# Substitutions in a minibinder against EACC1

The target was effector-associated constant component EACC1, from Streptomycetaceae.

Target sequence: MLMRLRVDGEGAEDELRSLREWLLDDPDIRYYATISWDSAPPEPGEMGATEWLQLVTDNGWQVANFAVAYLAWRRTRRSGCELTIERNGITVTIKGISDTEIAEHIERSLSGE

Starting binder sequence: SRRRREERERRIREELMAIGDEIVAAFRRRFPNIKISVEPEKEYDEETGIITLDLFIRIDDFGLLIIIRKKMRAN

Modelled complex:
Amino acid sequence: MLMRLRVDGEGAEDELRSLREWLLDDPDIRYYATISWDSAPPEPGEMGATEWLQLVTDNGWQVANFAVAYLAWRRTRRSGCELTIERNGITVTIKGISDTEIAEHIERSLSGE
Amino acid sequence: SRRRREERERRIREELMAIGDEIVAAFRRRFPNIKISVEPEKEYDEETGIITLDLFIRIDDFGLLIIIRKKMRAN
């Protein structure tokens, strides 16, 4: 089963490289999926190829594992990137809150209120 | 036809829901008491004739929004 991953937002190319390294370190991902780079041809109006990670997996949808890994990875980042997984005309977009919102959430949790 | 469009739409909804159910189940396996909301949405763009079918999964404890989306033509 083939899936494609894209990160959108500021610094997306660097963020996608960082995400790839993170996923390769996760045993729940590494043992399920083969990860490789793929470049799509530029669309009209684009200046270069769109970078994608390709994941080939034996199982059906592993979106929950990617969502959990994304959540852990995002806690190490300061950008507001979105992760998009595409397969067979279906897209799954995973969004997080901003770093400021994350900090506020943590403060509330620590205060016990 | 209208019937054929409704059958395509229903099939897509079932596909989106199946993916959503797997995601919810996986999150609840790891976080048994987590609150998860699931909300279907439909949008129609009259200029393009494109119907967008969405399933929104919100997990507020993690500040997480997951959107499962497929587009189809109305005709």

Every structure and outcome described here was predicted by computation, and none was measured.

## Round 1: Ile67Val

Ile67Val was predicted to be harmless, and the starting sequence remained the working design. Both residues, in the binder's third strand, made a backbone hydrogen bond with target Thr93. Valine suits strands much as isoleucine does, which probably preserved the pairing.

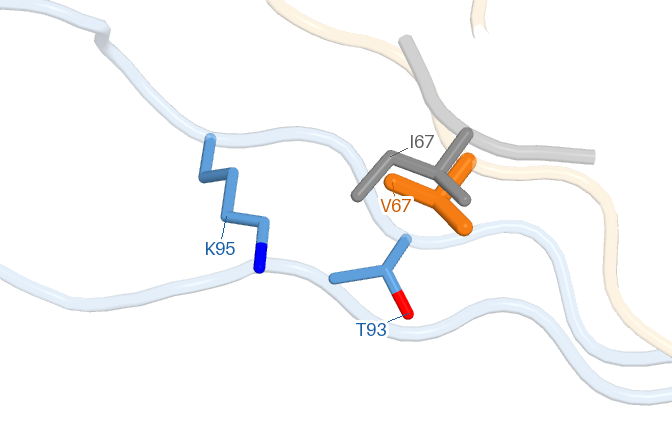
Ile67Val near target Thr93 and Lys95, with the old side chain gray, the new one orange and target residues blue. Here and below, any dashes link polar atoms that lie close in one sampled model; the text follows the consensus of the predictions, so the two can differ.

## Round 2: Asp61Pro

Asp61Pro left the ranking about the same and was not kept. Neither residue made lasting contact with the target, and this binder loop apparently accommodated proline's restricted backbone.

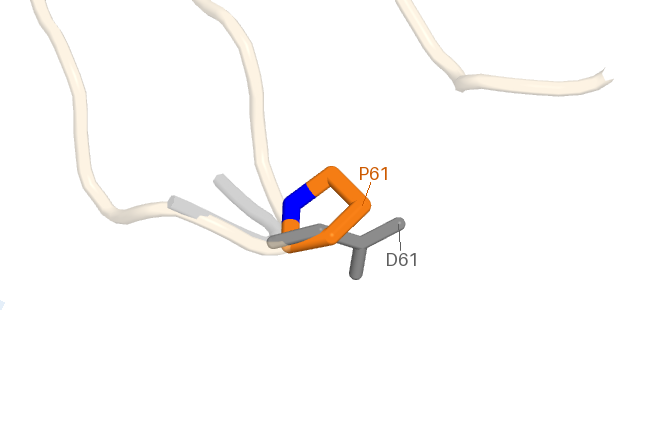
Asp61Pro, with the old binder overlaid on the new pose and no target residue close enough to draw.

## Round 3: Leu64Asp and Ile67Asn

Together, Leu64Asp and Ile67Asn were predicted to be neutral and were set aside. In the third strand, Leu64 had only grazed the target, whereas aspartate met target Leu71 and formed a salt bridge with Arg74. Asn67 retained the backbone bond. The cost of stripping water from aspartate may have offset its new attraction.

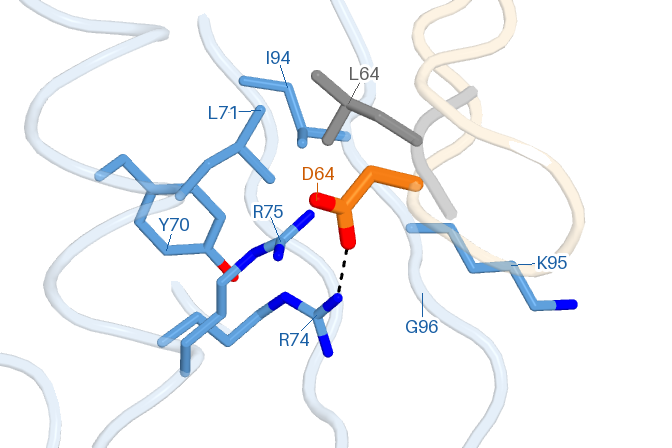
Leu64Asp among target residues including Tyr70, Leu71 and Arg74.

## Round 4: Phe62Gln and Ile67Leu

The variant with Phe62Gln and Ile67Leu ranked level with the working design and was not adopted. Glutamine took over the loop's contact with target Leu71, suggesting that no aromatic ring was required there. Leu67 still paired with target Thr93.

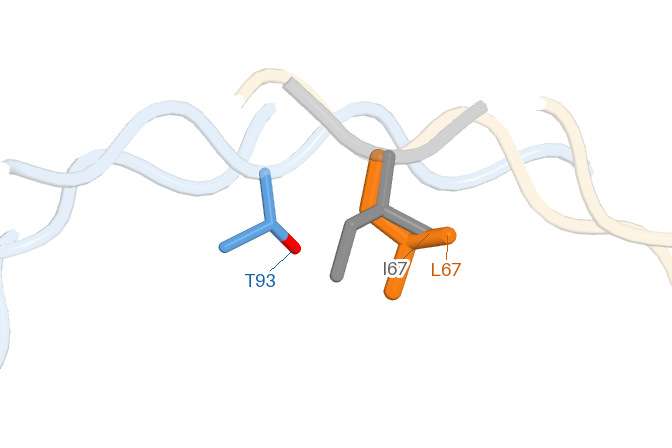
Ile67Leu beside target Thr93, with the old binder overlaid on the new pose.

## Round 5: Ile19Asn, Asp61Glu and Ile68Lys

Ile19Asn, Asp61Glu and Ile68Lys made the binder far less likely to bind, by the model, and were rejected. Ile19, in the helix, had rested against target Trp61 and Ile90, and Ile68, in the third strand, against target Val92. The variant could not be placed reliably. Putting polar groups on these hydrophobic surfaces was a plausible cause, though no substitution was tested alone.

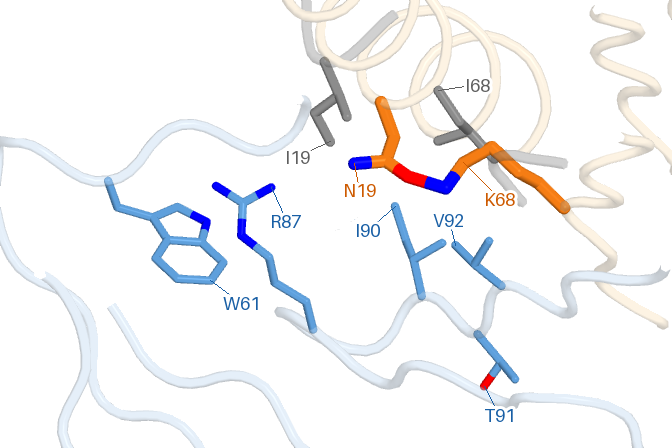
Ile68Lys and Ile19Asn near target Trp61, Ile90 and Val92.

## Round 6: Asp61Glu, Leu65Phe and Ile68Ser

With Asp61Glu, Leu65Phe and Ile68Ser, the design ranked far worse and was discarded. Leu65 had lain against target Lys95 and paired with its backbone, but the variant had no dependable pose to compare. Serine may have covered target Val92 poorly, although the other substitutions could also have contributed.

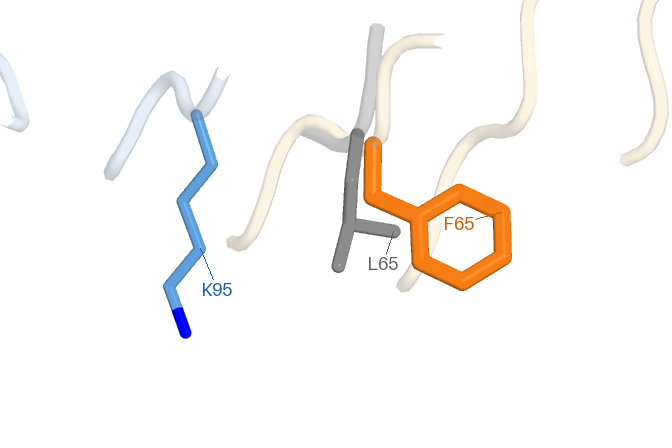
Leu65Phe beside target Lys95, with the variant overlaid on the earlier pose.

## Round 7: Ile66Met, Ile67His and Ile68Trp

Ile66Met, Ile67His and Ile68Trp were predicted to be very harmful and were dropped. The isoleucines had run alongside target Ile94, Thr93 and Val92, respectively, and the new placement was uncertain. Methionine and tryptophan are largely hydrophobic, so shape, or isoleucine's preference for strands, may also have mattered.

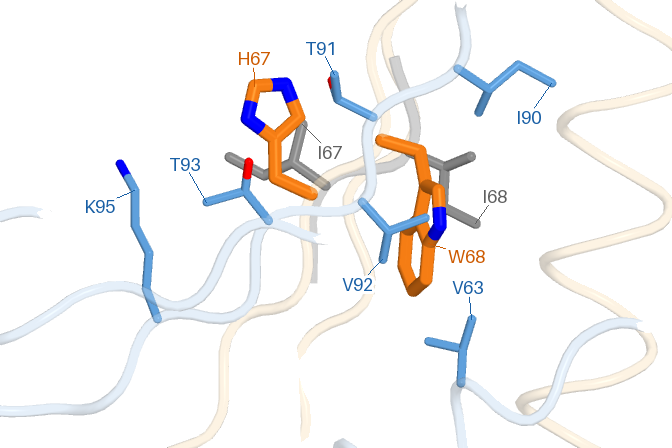
Ile67His and Ile68Trp near target Val92 and Thr93, with the variant overlaid on the earlier pose.

## Round 8: Arg69Asn

Arg69Asn made no appreciable difference to the ranking, so arginine stayed. Both residues formed a backbone hydrogen bond with target Thr91, an interaction that needs no charged side chain.

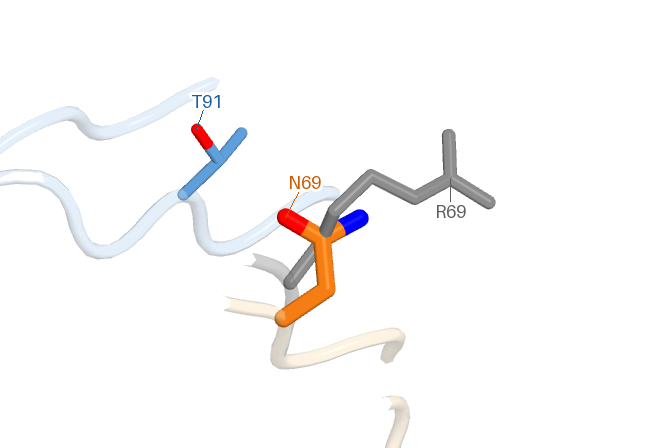
Arg69Asn beside target Thr91.

## Round 9: Glu22Lys, Phe27Tyr and Arg69Met

The model found Glu22Lys, Phe27Tyr and Arg69Met harmless, and the working design stood. In the helix, Tyr27 hydrogen-bonded to the backbone of target Ala67 and traded contact with target Ala64 for Leu71. Position 22 stayed marginal, and Met69 kept the strand pairing. The added hydrogen bond brought no evident net benefit.

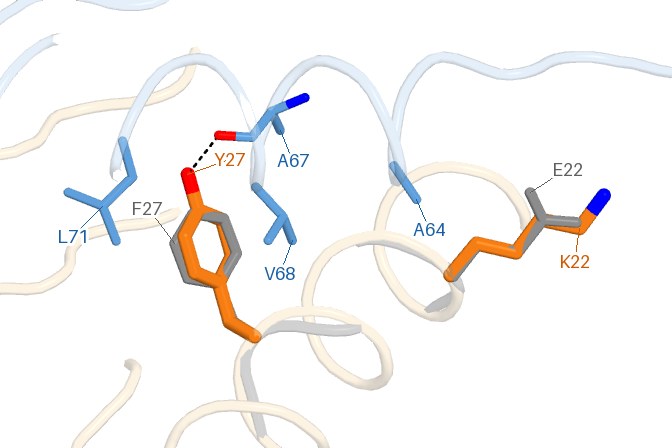
Phe27Tyr and Glu22Lys near target Ala64, Ala67, Val68 and Leu71, with the old binder overlaid on the new pose.

## Round 10: Glu15Lys

Glu15Lys ranked about the same and was not retained. Glutamate had leaned on target Ile90 from the helix, while lysine scarcely reached it. Neither that contact nor the charge appeared important.

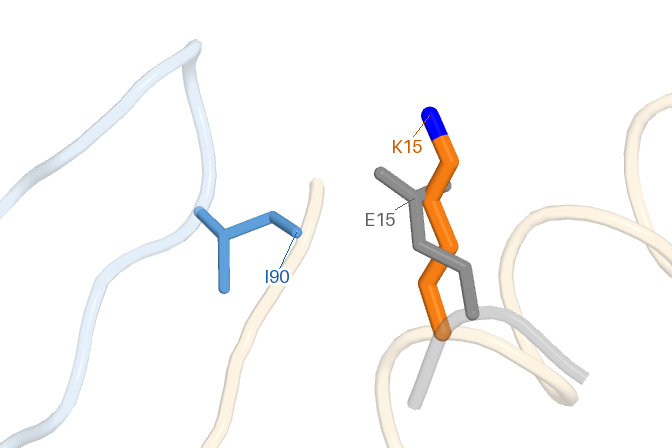
Glu15Lys beside target Ile90.

## Round 11: Gly63Arg

Gly63Arg ranked better and entered the working design. Glycine, at the start of the third strand, had offered only a backbone bond to target Ile97. Arginine kept it, lay against target Ile97, Asp99 and Ile102, and formed a salt bridge with Asp99. Its long carbon stem and positive tip probably suited this mixed hydrophobic and acidic patch. Binder Glu41 also gained a hydrogen bond to target His105.

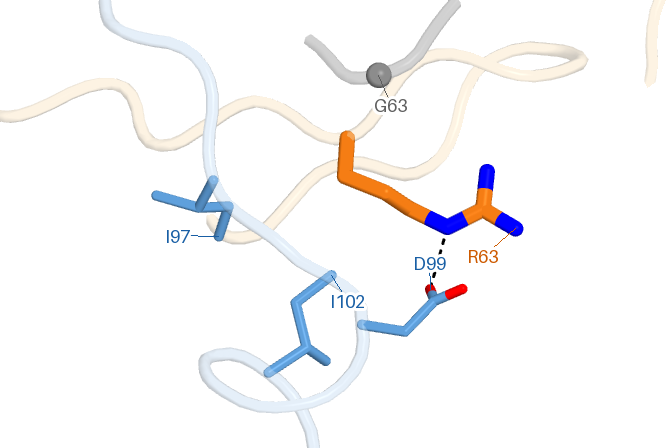
Gly63Arg near target Ile97, Asp99 and Ile102, with the old binder overlaid on the new pose.

## Round 12: Phe27Asn, Arg63Phe and Ile67Phe

Predicted binding became far less likely with Phe27Asn, Arg63Phe and Ile67Phe, and none was kept. Asn27 gave up the packing against target Ala67 and Val68. Phe63 still reached target Ile102 but lost the salt bridge, and binder Glu41 left target His105. These losses presumably outweighed Phe67's new packing against target Thr93 and Lys95.

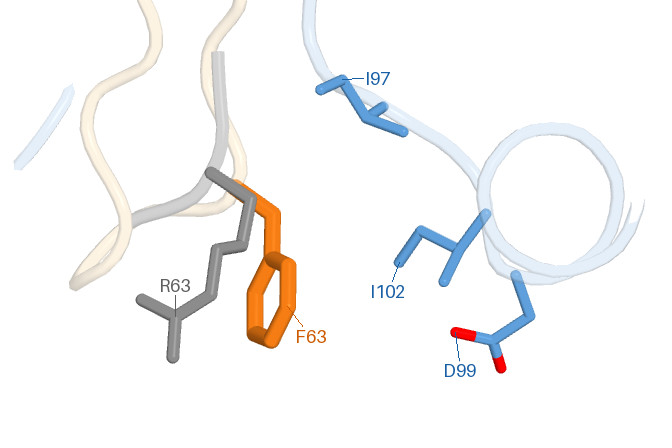
Arg63Phe near target Ile97, Asp99 and Ile102.

## Round 13: Glu41Ile, Leu64Glu and Ile68Ala

Glu41Ile, Leu64Glu and Ile68Ala were predicted to be harmful and were rejected. Glu64 gained a salt bridge with target Arg74 and a hydrogen bond to the backbone of Gly96. However, Ile41, in the first strand, lost contact with target His105, and Ala68 hardly reached target Val92. The new polar contacts apparently could not compensate.

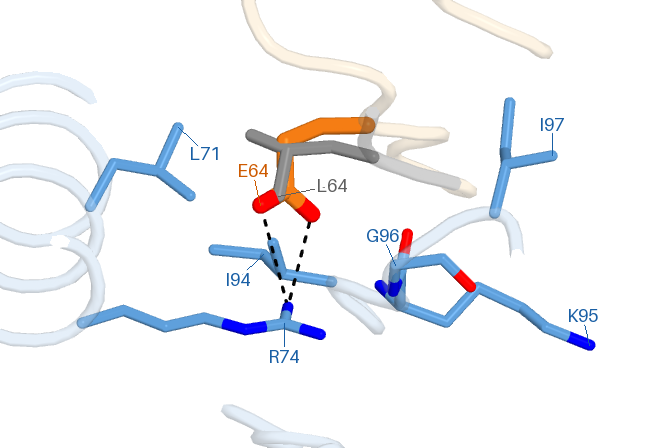
Leu64Glu near target Leu71, Arg74 and Gly96.

## Round 14: Phe56Val

Phe56Val ranked worse, so phenylalanine stayed. From the second strand, its ring had spanned target Ile97 and His105, while valine touched Ile102 and His105. Binder Glu22 and Ile59 also lost their contacts with target Trp61 and Leu71, respectively. The larger side chain may have helped seat the whole binder.

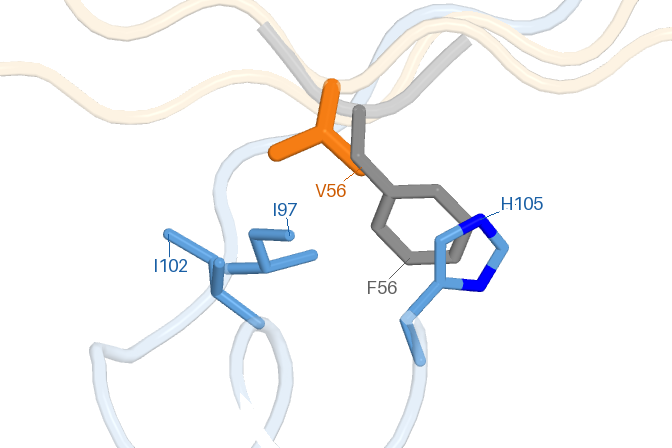
Phe56Val near target Ile97, Ile102 and His105.

## Round 15: Phe31Trp and Lys70Gln

Phe31Trp and Lys70Gln were predicted to be helpful, and both were carried forward. In the loop after the helix, phenylalanine had touched target Leu71, and tryptophan reached Val68 as well. Gln70 preserved lysine's contact with target Ile90. Broader hydrophobic coverage by tryptophan was a reasonable explanation, but the two effects were not separated.

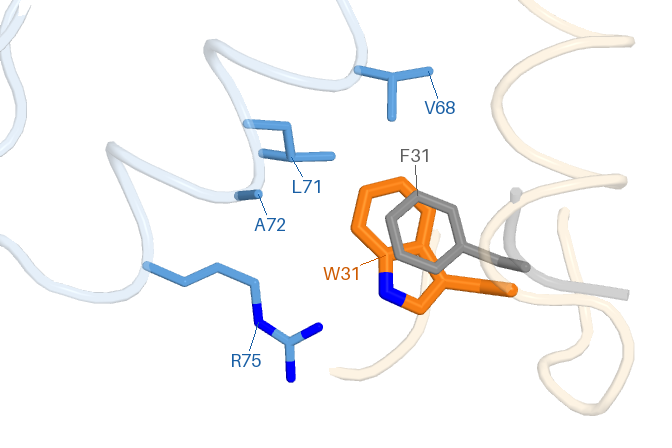
Phe31Trp near target Val68, Leu71, Ala72 and Arg75.

## Round 16: Ile23Val, Glu41Asp and Leu64Tyr

The combination of Ile23Val, Glu41Asp and Leu64Tyr ranked worse and was dropped. Val23 still met target Ala64 and Ala67, Asp41 bonded to target His105 and Ser109, and Tyr64 extended beyond target Leu71 to Arg74 and Gly96. These local contacts did not explain the decline. Losses elsewhere may have mattered: binder Arg58 parted from target Asp99 and Ile102, and binder Phe62 from target Leu71.

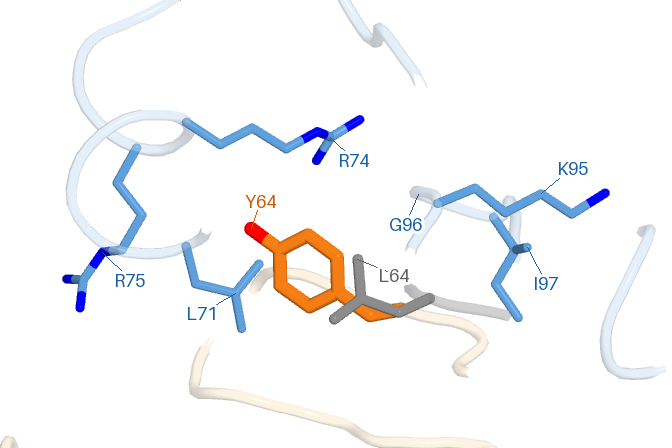
Leu64Tyr near target Leu71, Arg74 and Gly96.

## Round 17: Trp31Leu, Arg63Gly and Gln70Lys

By the model, Trp31Leu, Arg63Gly and Gln70Lys made binding far less likely, and the working design was unchanged. The binder shifted, with position 31 leaving target Val68 and Leu71 for Ser109 and Leu110, and Lys70 bonding to the backbone of target Asn88. Gly63 lost both the salt bridge and the backbone bond. Since Gly63 and Lys70 had been compatible with the starting pose, Leu31 may have contributed to the shift.

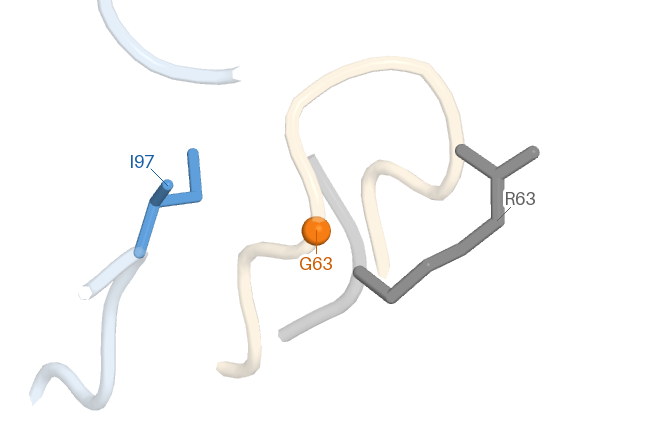
Arg63Gly beside target Ile97, with the old binder overlaid on the new pose.

## Round 18: Ala26Leu, Phe27Ser and Phe62Leu

With Ala26Leu, Phe27Ser and Phe62Leu, the variant ranked better and became the working design. Alanine had touched only target Ala64, whereas Leu26 also covered Asn65 and Val68. Ser27 surrendered most of the ring's packing, and Leu62 kept target Arg75 but lost Leu71. Binder Arg58 gained a hydrogen bond to target His105. Packing along the helix seemed to have been usefully redistributed, though no single substitution could be credited.

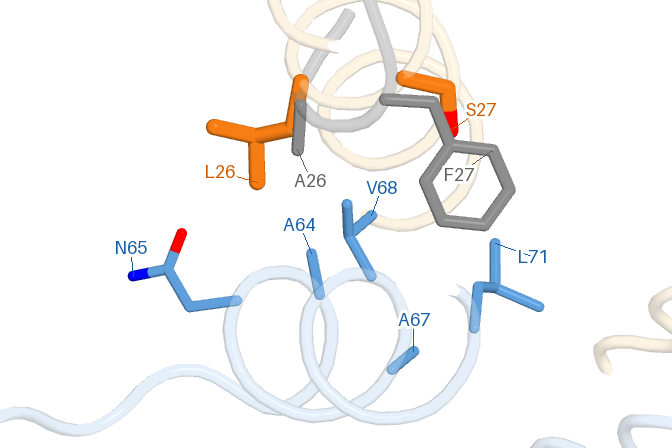
Ala26Leu and Phe27Ser near target Ala64, Asn65, Ala67, Val68 and Leu71.

## Round 19: Glu14Ala, Ser37Val and Arg69Gln

Glu14Ala, Ser37Val and Arg69Gln were predicted to be harmless but were not adopted. Positions 14 and 37 had no stable target contact before or after, and Gln69 maintained the backbone bond with target Thr91. Binder Arg58 lost its hydrogen bond to target His105 without evident cost.

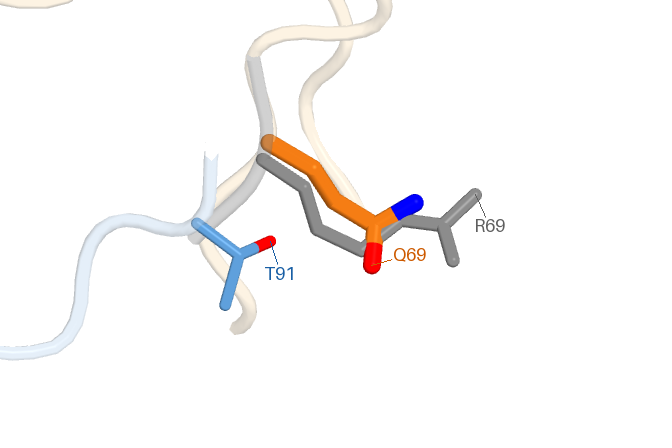
Arg69Gln beside target Thr91.

## The final design

The best design emerged from round 18 and ranked far better than the start, with a confidently predicted interface. It carried Ala26Leu, Phe27Ser, Phe31Trp, Phe62Leu, Gly63Arg and Lys70Gln.

Final sequence: SRRRREERERRIREELMAIGDEIVALSRRRWPNIKISVEPEKEYDEETGIITLDLFIRIDDLRLLIIIRQKMRAN

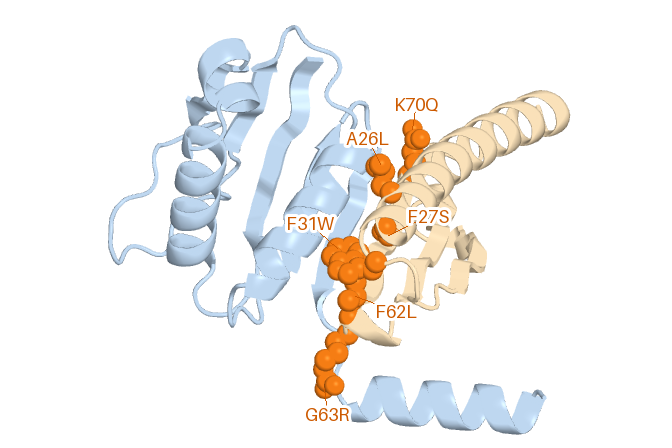
The final complex, with the target pale blue, the binder pale orange and side chains that differ from the start as orange spheres.

## What this target wants from a binder

The predictions favored a binder strand whose positions 63, 65, 67 and 69 paired with the backbone of target Ile97, Lys95, Thr93 and Thr91. Positions 67 and 69 tolerated varied side chains. Leu65, Ile66 and Ile68 supplied aliphatic packing, and every variant replacing Ile68 ranked worse or far worse, although always alongside other substitutions. Single substitutions supported arginine at 63, facing target Asp99, and phenylalanine over valine at 56, though that ring's direct contacts later disappeared.

Beside the strand, the model favored hydrophobic coverage: binder Leu16 and Ile19 on target Ile90, and binder Ile23, Leu26 and Trp31 along the target helix from Ala64 to Arg75. Aromatic rings at binder positions 27 and 62 were dispensable in that setting.

The predictions argued against combinations that put polar residues at binder positions 19 or 68, greatly changed the size of residue 68, or removed Arg63. Extra contacts did not guarantee a gain, since neither variant with a salt bridge from position 64 to target Arg74 ranked better.